# A helical minibinder against a plant arsenate reductase

The target is a glutathione/glutaredoxin-dependent arsenate reductase from the asterids, possibly one domain of the full protein.

Target sequence: MYILPVKELVQLFRVSVERKRIGKMARSITYITGSQLLSLKPRPNLAIVDVRDDERSYDGHIAGSVHYASDTFYEKIPNLIQAVSRKDTLVFHCALSQVRGPKCARRLVDYLSKTKEDVGIKKIMVLERGFNGWEASGRPVCRCTEIPCKGDSA

Starting binder: QRLSPEQRRILNAAVDEVIRQARIIFPGEEQRRLRRRYIRELRDIRAAGEIDGLESLATIAADLEAQV

Backbone model:
């Protein structure tokens, strides 16, 4: 079995993925940068949803984020909706935002498309590069154990 | 958006190579948490076996390449 170099493999699949991604994203999942999230965090109508599993307990977290681990995300969507009942914008992330973050965001979109209740959520976004990108860019990391996190380490 | 069996084998092999690179780039105990972040995401890509995972693999590989 010959293994292609990763860069060549990416090139071969990139065209196909971009075509499917355009069609798939017609339903309102937007990616944002850490800089954009930092500027949006002061807004009272935004919630950050951390879908990492055990990493939050030992890697820290983005201040003010709520934790809904990907392992049990689907079952806990009703709880999440109650917890963010006054929010119109949700930003999902996992460690690198490549699998768990986008997957959970899509599940919430699908769930809301089937519910008849108006829950007030207008935007569902994903933090590109996840917690890793946030930390690597020197942005602040909270290590509190409060539930919910209050957004500072007081 | 499932991959063919052959595409899946190619993806799995590519994921395994990027995992090997992550271990080389982050070899120390002090880097264990960072290394685990990459390996977890890469294992999730392999387990899903979806076309979206190919772009995700490219993104992770580029991020790792930037570490060198």
């Amino acid at each position: 079995m010959y293994i292609l170099p990763v860069k060549e493999l990416v090139q071969l699949f990139r065209v196909s993925v971009e075509r499917k991604r355009i069609g798939k994203m017609a339903r309102s999942i937007t990616y944002i940068t850490g800089s954009q999230l930092l500027s949006l965090k002061p807004r009272p109508n935004l919630a950050i949803v951390d879908v990492r599993d055990d990493e939050r307990s030992y890697d820290g977290h983005i201040a003010g984020s709520v934790h809904y681990a990907s392992d049990t995300f689907y079952e806990k969507i009703p709880n999440l909706i109650q917890a963010v009942s006054r929010k119109d914008t949700l930003v999902f992330h996992c460690a690198l935002s490549q699998v768990r973050g986008p997957k959970c965001a899509r599940r919430l979109v699908d769930y809301l498309s089937k519910t008849k209740e108006d829950v007030g959520i207008k935007k569902i976004m994903v933090l590109e590069r996840g917690f890793n990108g946030w930390e690597a860019s020197g942005r602040p990391v909270c290590r509190c154990t409060e539930i919910p996190c209050k957004g500072d380490s007081a | 958006q499932r991959l063919s069996p052959e595409q899946r084998r190619i993806l799995n092999a590519a994921v395994d190579e990027v995992i090997r690179q992550a271990r080389i780039i982050f070899p120390g105990e002090e880097q264990r948490r960072l290394r685990r972040r990459y390996i977890r995401e890469l294992r999730d890509i392999r387990a899903a076996g979806e076309i979206d995972g190919l772009e995700s693999l490219a993104t992770i590989a580029a991020d790792l390449e930037a570490q060198v």

All structures and outcomes here are computed predictions of how the chains fit together, not measurements.

The 68-residue binder has three helices. On helix 2, R37 forms salt bridges with target D59 and E135, while E41 hydrogen-bonds to the backbone of the target loop running from L96 to V99. On helix 3, S56, T59 and I60 gather around target Q98, and L54 rests against target F13. Helix 1 meets target V6 through V18.

Each variant is compared with the current lead, the best design so far. All edits are in the binder, and the target's residues are labelled as such.

## 1. I24R and A48D

Neither I24 in helix 1 nor A48 in helix 2 has a steady target contact. Together the edits are expected to help greatly, and the variant becomes the current lead. D48 forms a salt bridge with target K103, and I45 now meets target V99, while R24 finds no partner. The new charge pair is a plausible cause, though neither edit is tested alone.

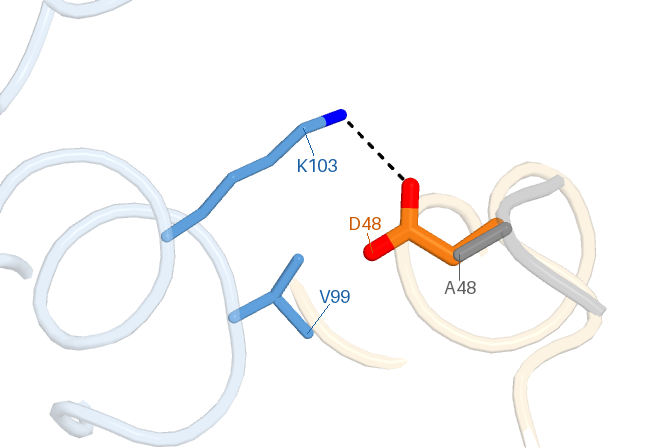
A48D near target V99 and K103, with the old side chain gray, the new one orange and target residues blue. The close-ups each come from a single predicted structure, whose polar contacts are dashed; the discussion ignores those that don't recur across predictions.

## 2. L54N

L54, in helix 3, lies against the ring of target F13. Asparagine is expected to hurt badly, and the lead stands. The variant cannot be placed reliably on the target, which suggests that a polar amide is a poor substitute for leucine's hydrocarbon beside this aromatic surface.

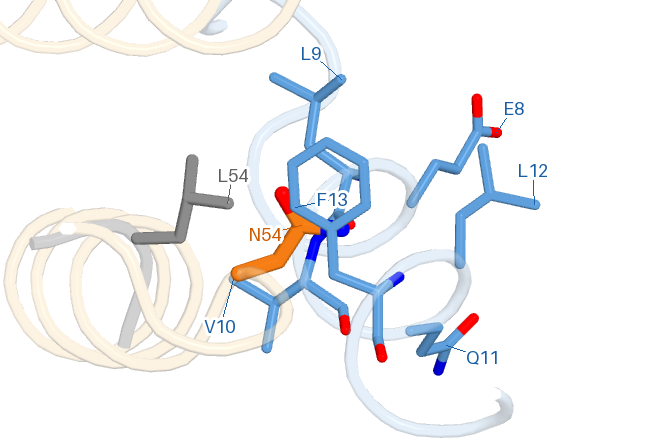
L54N laid onto the earlier pose, with target residues E8 to F13.

## 3. I51V and S56A

In helix 3, I51 grazes target F13, and S56 hydrogen-bonds to target Q98. The pair is expected to make little difference and is not kept. V51 has no steady contact, and A56 stays against target Q98 without the hydrogen bonds. Those bonds may be dispensable, or offset by a new salt bridge from D52 to target R106.

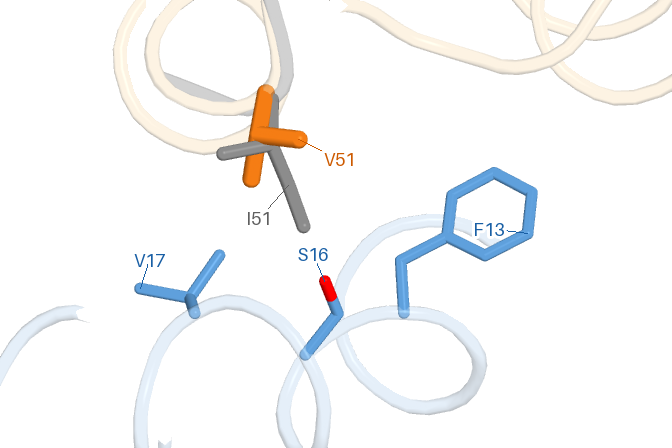
I51V near target F13, S16 and V17.

## 4. I45L and E55D

I45 in helix 2 touches target V99, and E55 in helix 3 pairs with target R14 and R21. These conservative swaps are expected to hurt severely and are dropped. L45 still meets target V99, but the shorter D55 loses both salt bridges. Either lost reach or the altered branching at position 45 could be responsible.

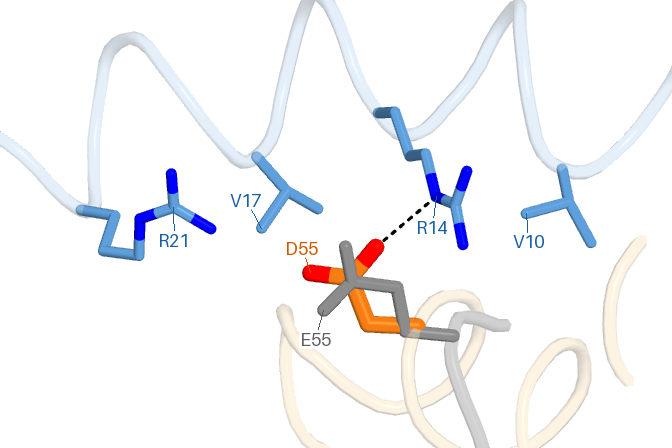
E55D near target V10, R14, V17 and R21.

## 5. R37H

R37 bridges target D59 and E135, lies against target A95 and F131, and hydrogen-bonds to target N132. Histidine is expected to hurt greatly, so arginine stays. H37 hydrogen-bonds to target D59 and N132 but loses both salt bridges and the contact with target F131. This acidic site apparently needs arginine's length and dependable positive charge.

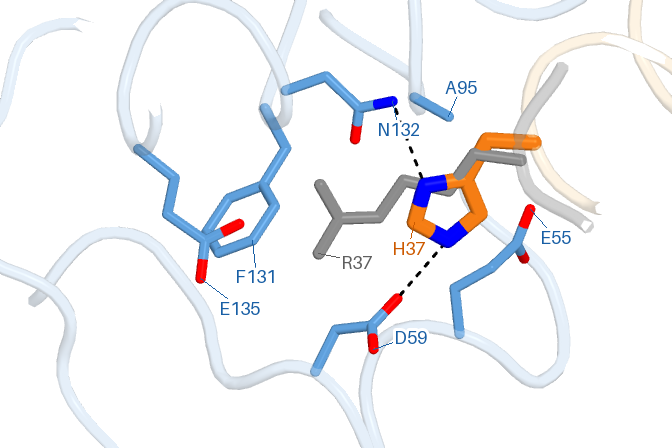
R37H among target D59, A95, F131, N132 and E135.

## 6. Q1E

Q1, at the binder's N-terminus, brushes target K24. Glutamate is expected to hurt and is not adopted. E1 has no steady contact despite the nearby lysine, and so small a contact change does not explain the result.

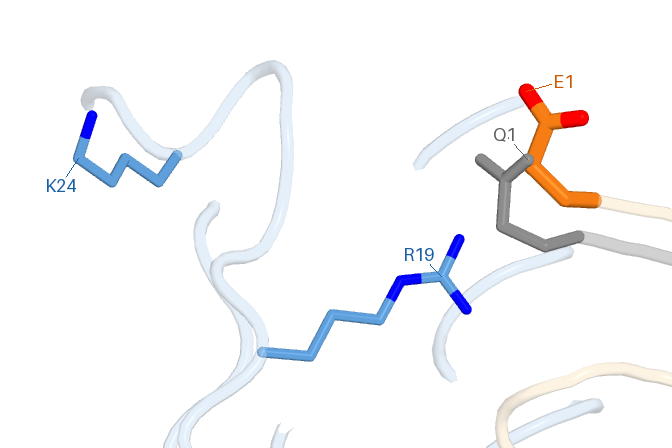
Q1E near target R19 and K24.

## 7. V18L and L34K

V18 in helix 1 now only grazes target V6, as L34 in helix 2 does target N132. The combination is expected to help and becomes the current lead. L18 has no steady contact, K34 remains marginal, and a few contacts disappear elsewhere, including the salt bridge from E55 to target R14. The contacts offer no reason for the gain.

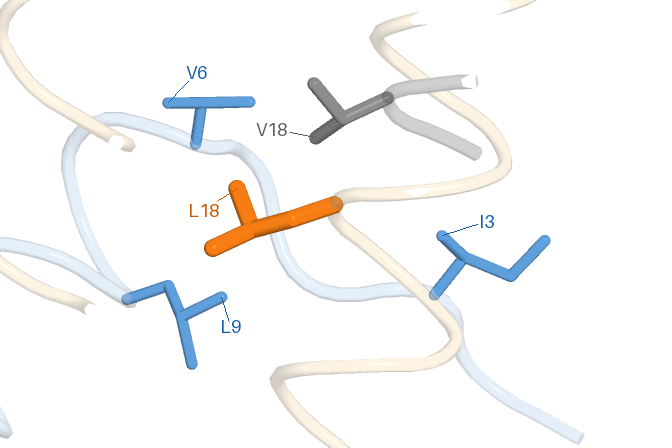
V18L near target I3, V6 and L9.

## 8. E17Y and D63N

E17 in helix 1 skims target L4, while D63 in helix 3 lightly touches target L96, R129 and N132. Replacing both is expected to hurt badly, and the lead is unchanged. Y17 gains a hydrogen bond to the backbone of target Y2 and rests on target I3 and V6, while N63 only brushes target R129. Removing a negative charge near that arginine may outweigh the added contacts.

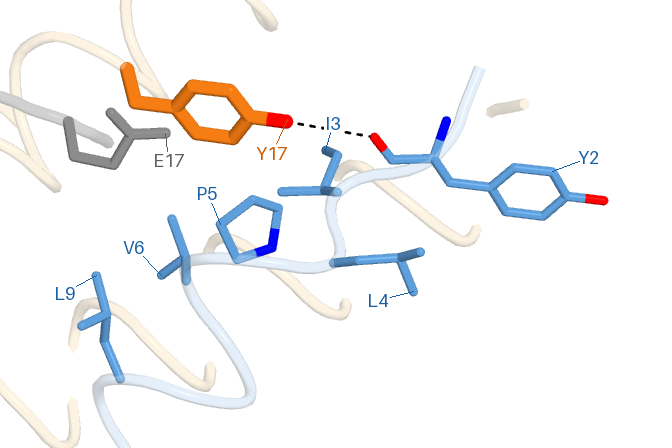
E17Y beside target residues Y2 to V6 and L9.

## 9. E41D and L54R

E41 lies against target L96 and Q98 and hydrogen-bonds to the backbone of target Q98 and V99; L54 rests on target F13. This variant is expected to hurt greatly and is set aside. The binder shifts, R54 has no steady partner, and D41 pairs with target R100 but loses the backbone bonds. Aspartate may be too short for the loop, although losing leucine could account for the damage by itself.

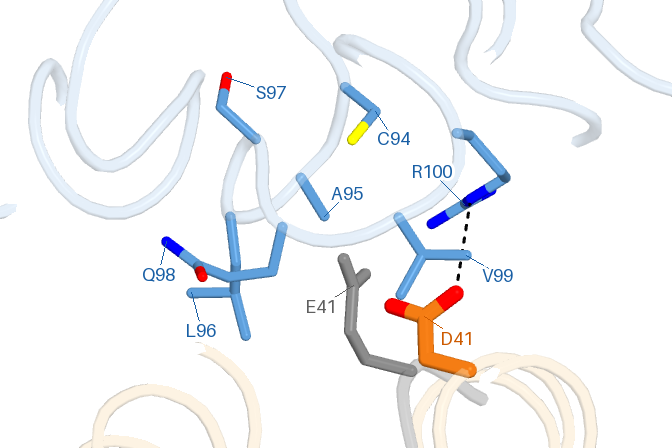
E41D beside the target loop, from C94 to R100.

## 10. I10M, R37H and L54Y

I10 in helix 1 and L54 both contact target F13, and R37 holds target D59 and E135. The three edits are expected to hurt severely, and none is retained. No reliable pose emerges. Since R37H is already damaging alone, this says little about methionine or tyrosine.

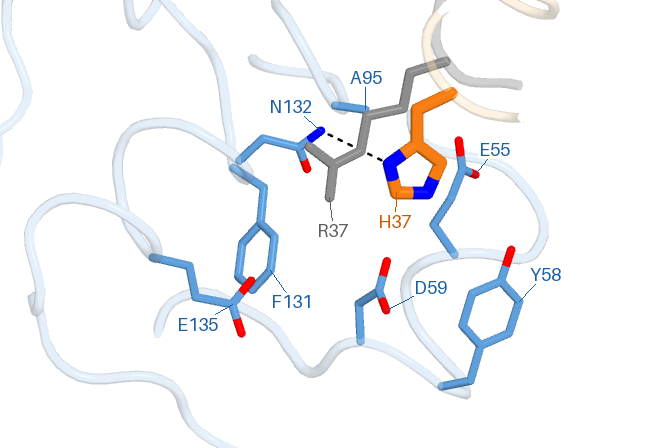
R37H with target D59, A95, F131, N132 and E135.

## 11. R20H, A61G and E65A

R20 in helix 1, like A61 and E65 in helix 3, has no steady target contact. The edits are expected to be roughly neutral, and the lead stays. H20 remains uninvolved, G61 grazes target I3, and A65 grazes target M1 and I3. These positions seem peripheral to recognition.

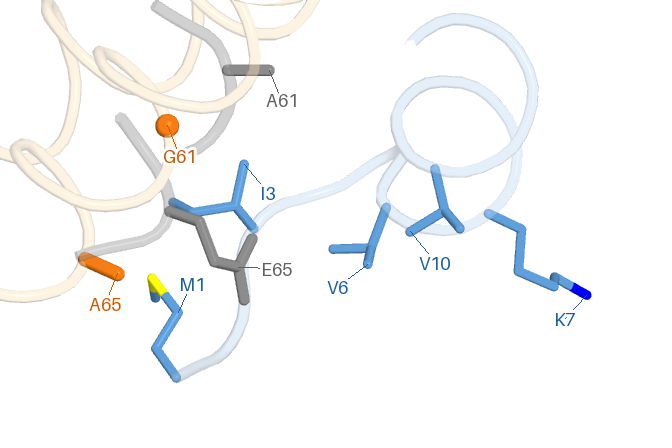
E65A and A61G near target M1, I3, V6, K7 and V10.

## 12. S56G and T59I

S56 and T59 both lie against target Q98, with serine supplying a hydrogen bond. Changing them is expected to hurt, so both are kept as they were. I59 maintains contact, but G56 scarcely reaches the glutamine. Because S56A is tolerated in variant 3, glycine's missing side chain and helix flexibility, or the loss of threonine's polarity, are likelier causes than the hydrogen bond alone.

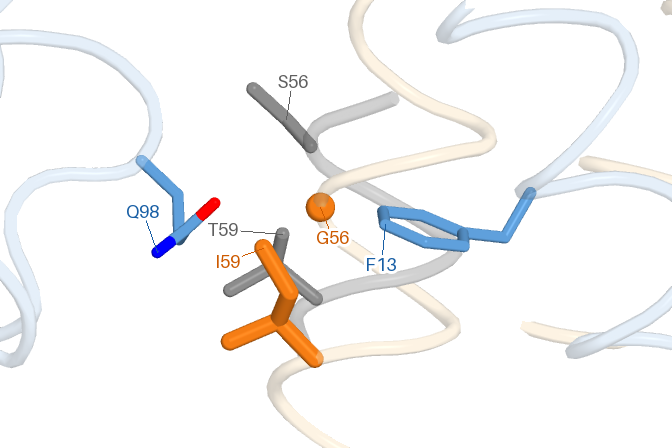
T59I and S56G near target F13 and Q98.

## 13. L54R, L57I and E65A

In helix 3, L54 and L57 both rest against target F13, while E65 has no steady contact. The set is expected to hurt greatly and is discarded. The complex has no dependable pose. A charge in place of L54 is the main suspect, though L57I may contribute.

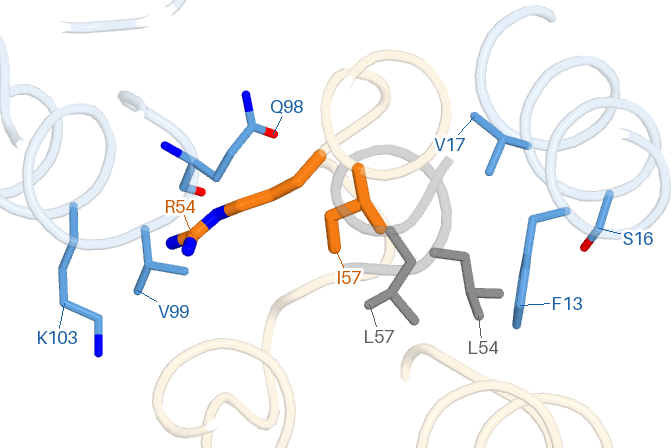
L54R and L57I laid onto the earlier pose, near target F13, S16, V17 and Q98.

## 14. E55D

In the current lead, E55 only brushes target R21. Aspartate alone is expected to change little and is not carried forward. D55 touches target V17 and forms a salt bridge with target R21. This casts suspicion on I45L in variant 4, but only tentatively, because E55 has stronger contacts to lose in that earlier lead.

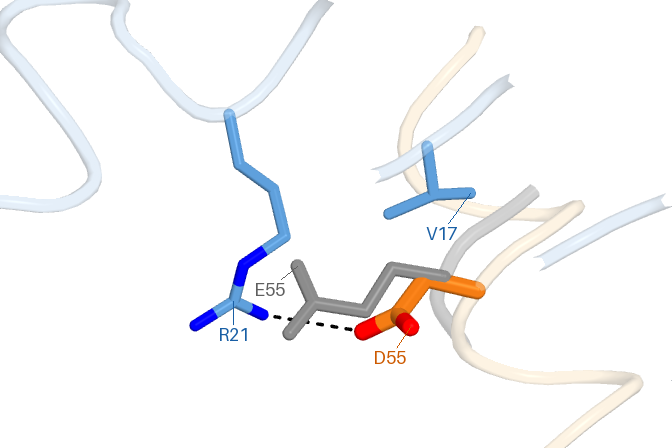
E55D beside target V17 and R21.

## 15. R40T and E55H

R40 in helix 2 pairs with target D53 and lies against the like-charged target R100; E55 skims target R21. A large penalty is predicted: the edits are expected to hurt, and the lead holds. The variant has no trustworthy placement. Threonine cannot reproduce the salt bridge, and histidine removes an acid near an arginine, so either may be at fault.

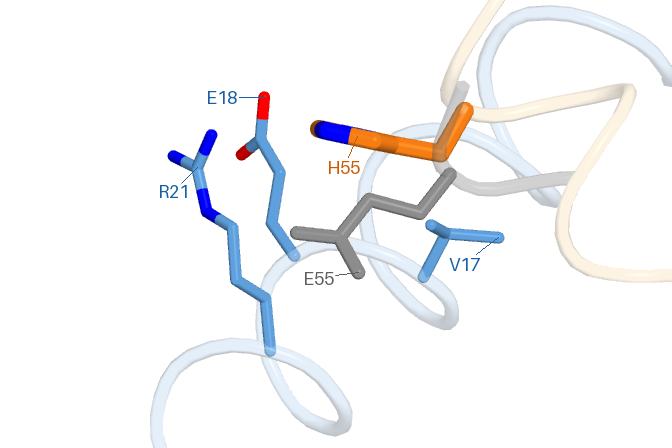
E55H near target V17, E18 and R21.

## 16. K34L, A58R and Q67R

K34 grazes target N132. In helix 3, A58 grazes target V10 and F13, and Q67 has no steady contact. Together these edits are expected to help, giving a new lead with leucine restored at position 34. L34 stays marginal, R58 brushes target V10, Q11 and R14, and R67 hydrogen-bonds to target N132. That bond may contribute, as may new contacts from L18 to target V6 and from R37 and E41 to target L96.

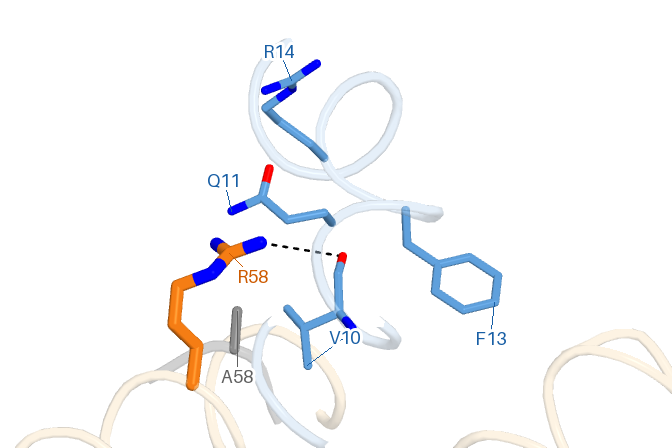
A58R near target V10, Q11, F13 and R14.

## 17. A14G

A14, in helix 1, just reaches target V6. Glycine is expected to help and joins the lead. G14 has no steady contact, while Y38 now lies against target N132. Removing the methyl group might let the helices settle better, but the contacts give no clear explanation.

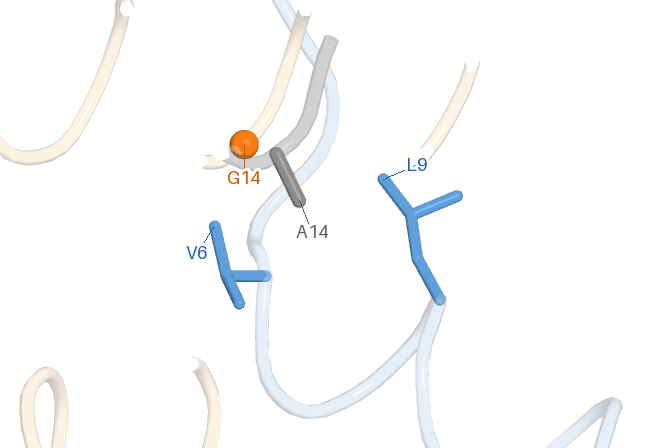
A14G near target V6 and L9.

## 18. L54K

L54 now nestles against both target V10 and F13. Lysine is expected to hurt badly and is rejected. The binder shifts, K54 only skims target F13 and V15, and helix 1 loses contacts with target V6 and L9. As with asparagine, a polar group seems unable to anchor the binder on this hydrophobic patch.

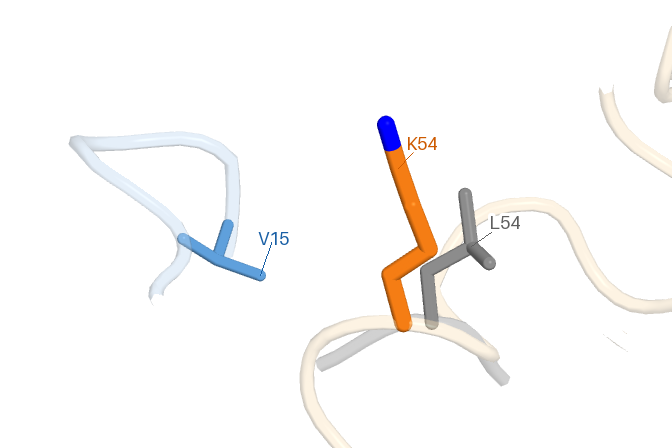
L54K near target V15, with the old binder laid onto the new pose.

## 19. E17Y and R58V

E17 has no steady contact, and R58 lies along target K7 and V10. The pair is expected to leave matters about the same, so the lead remains. The pose shifts, V58 meets target F13, and Y17 finds no partner. Arginine thus seems replaceable at position 58. The tolerance of E17Y points toward D63N in variant 8, although the background differs.

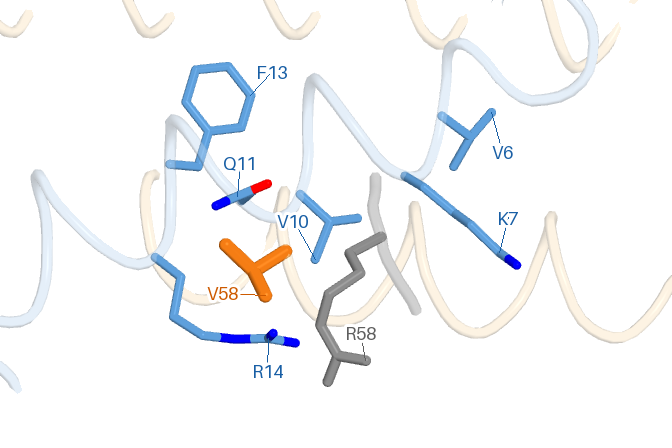
R58V near target K7, V10, F13 and R14.

## What this target wants from a binder

The best design is variant 17, carrying A14G, V18L, I24R, A48D, A58R and Q67R. It has a confidently predicted interface and is expected to be a large improvement on the start.

Final binder: QRLSPEQRRILNAGVDELIRQARRIFPGEEQRRLRRRYIRELRDIRADGEIDGLESLRTIAADLEARV

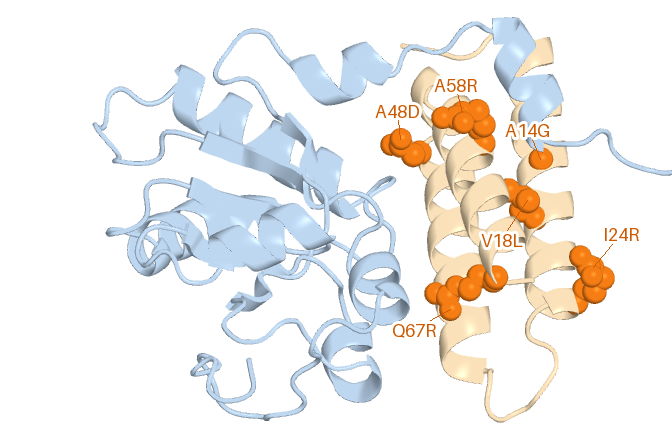
The final complex, with the target pale blue, the binder pale orange and side chains that differ from the start as orange spheres.

The predictions most clearly favor two anchors: leucine at binder position 54 against target V10 and F13, and arginine at 37 spanning target D59 and E135. Binder I10 and L18 extend the hydrophobic contact along the target's first helix, and glycine is preferred at binder position 14.

On less direct evidence, they favor a long acid at 41 to reach the target's L96 to V99 backbone, arginine at 40 for target D53, and isoleucine at 45 against target V99. Binder D44 and D48 complement target R100 and K103, while Y38, D63 and R67 hydrogen-bond to target N132. Binder S56, T59 and I60 cradle target Q98.

The predictions disfavor polar or charged side chains at 54 and histidine at 37. Shortening the side chains at 40 or 41, neutralizing 63, or combining glycine at 56 with isoleucine at 59 also looks risky, though each of these edits comes with others. Binder positions 20, 51, 58, 61 and 65 appear more forgiving.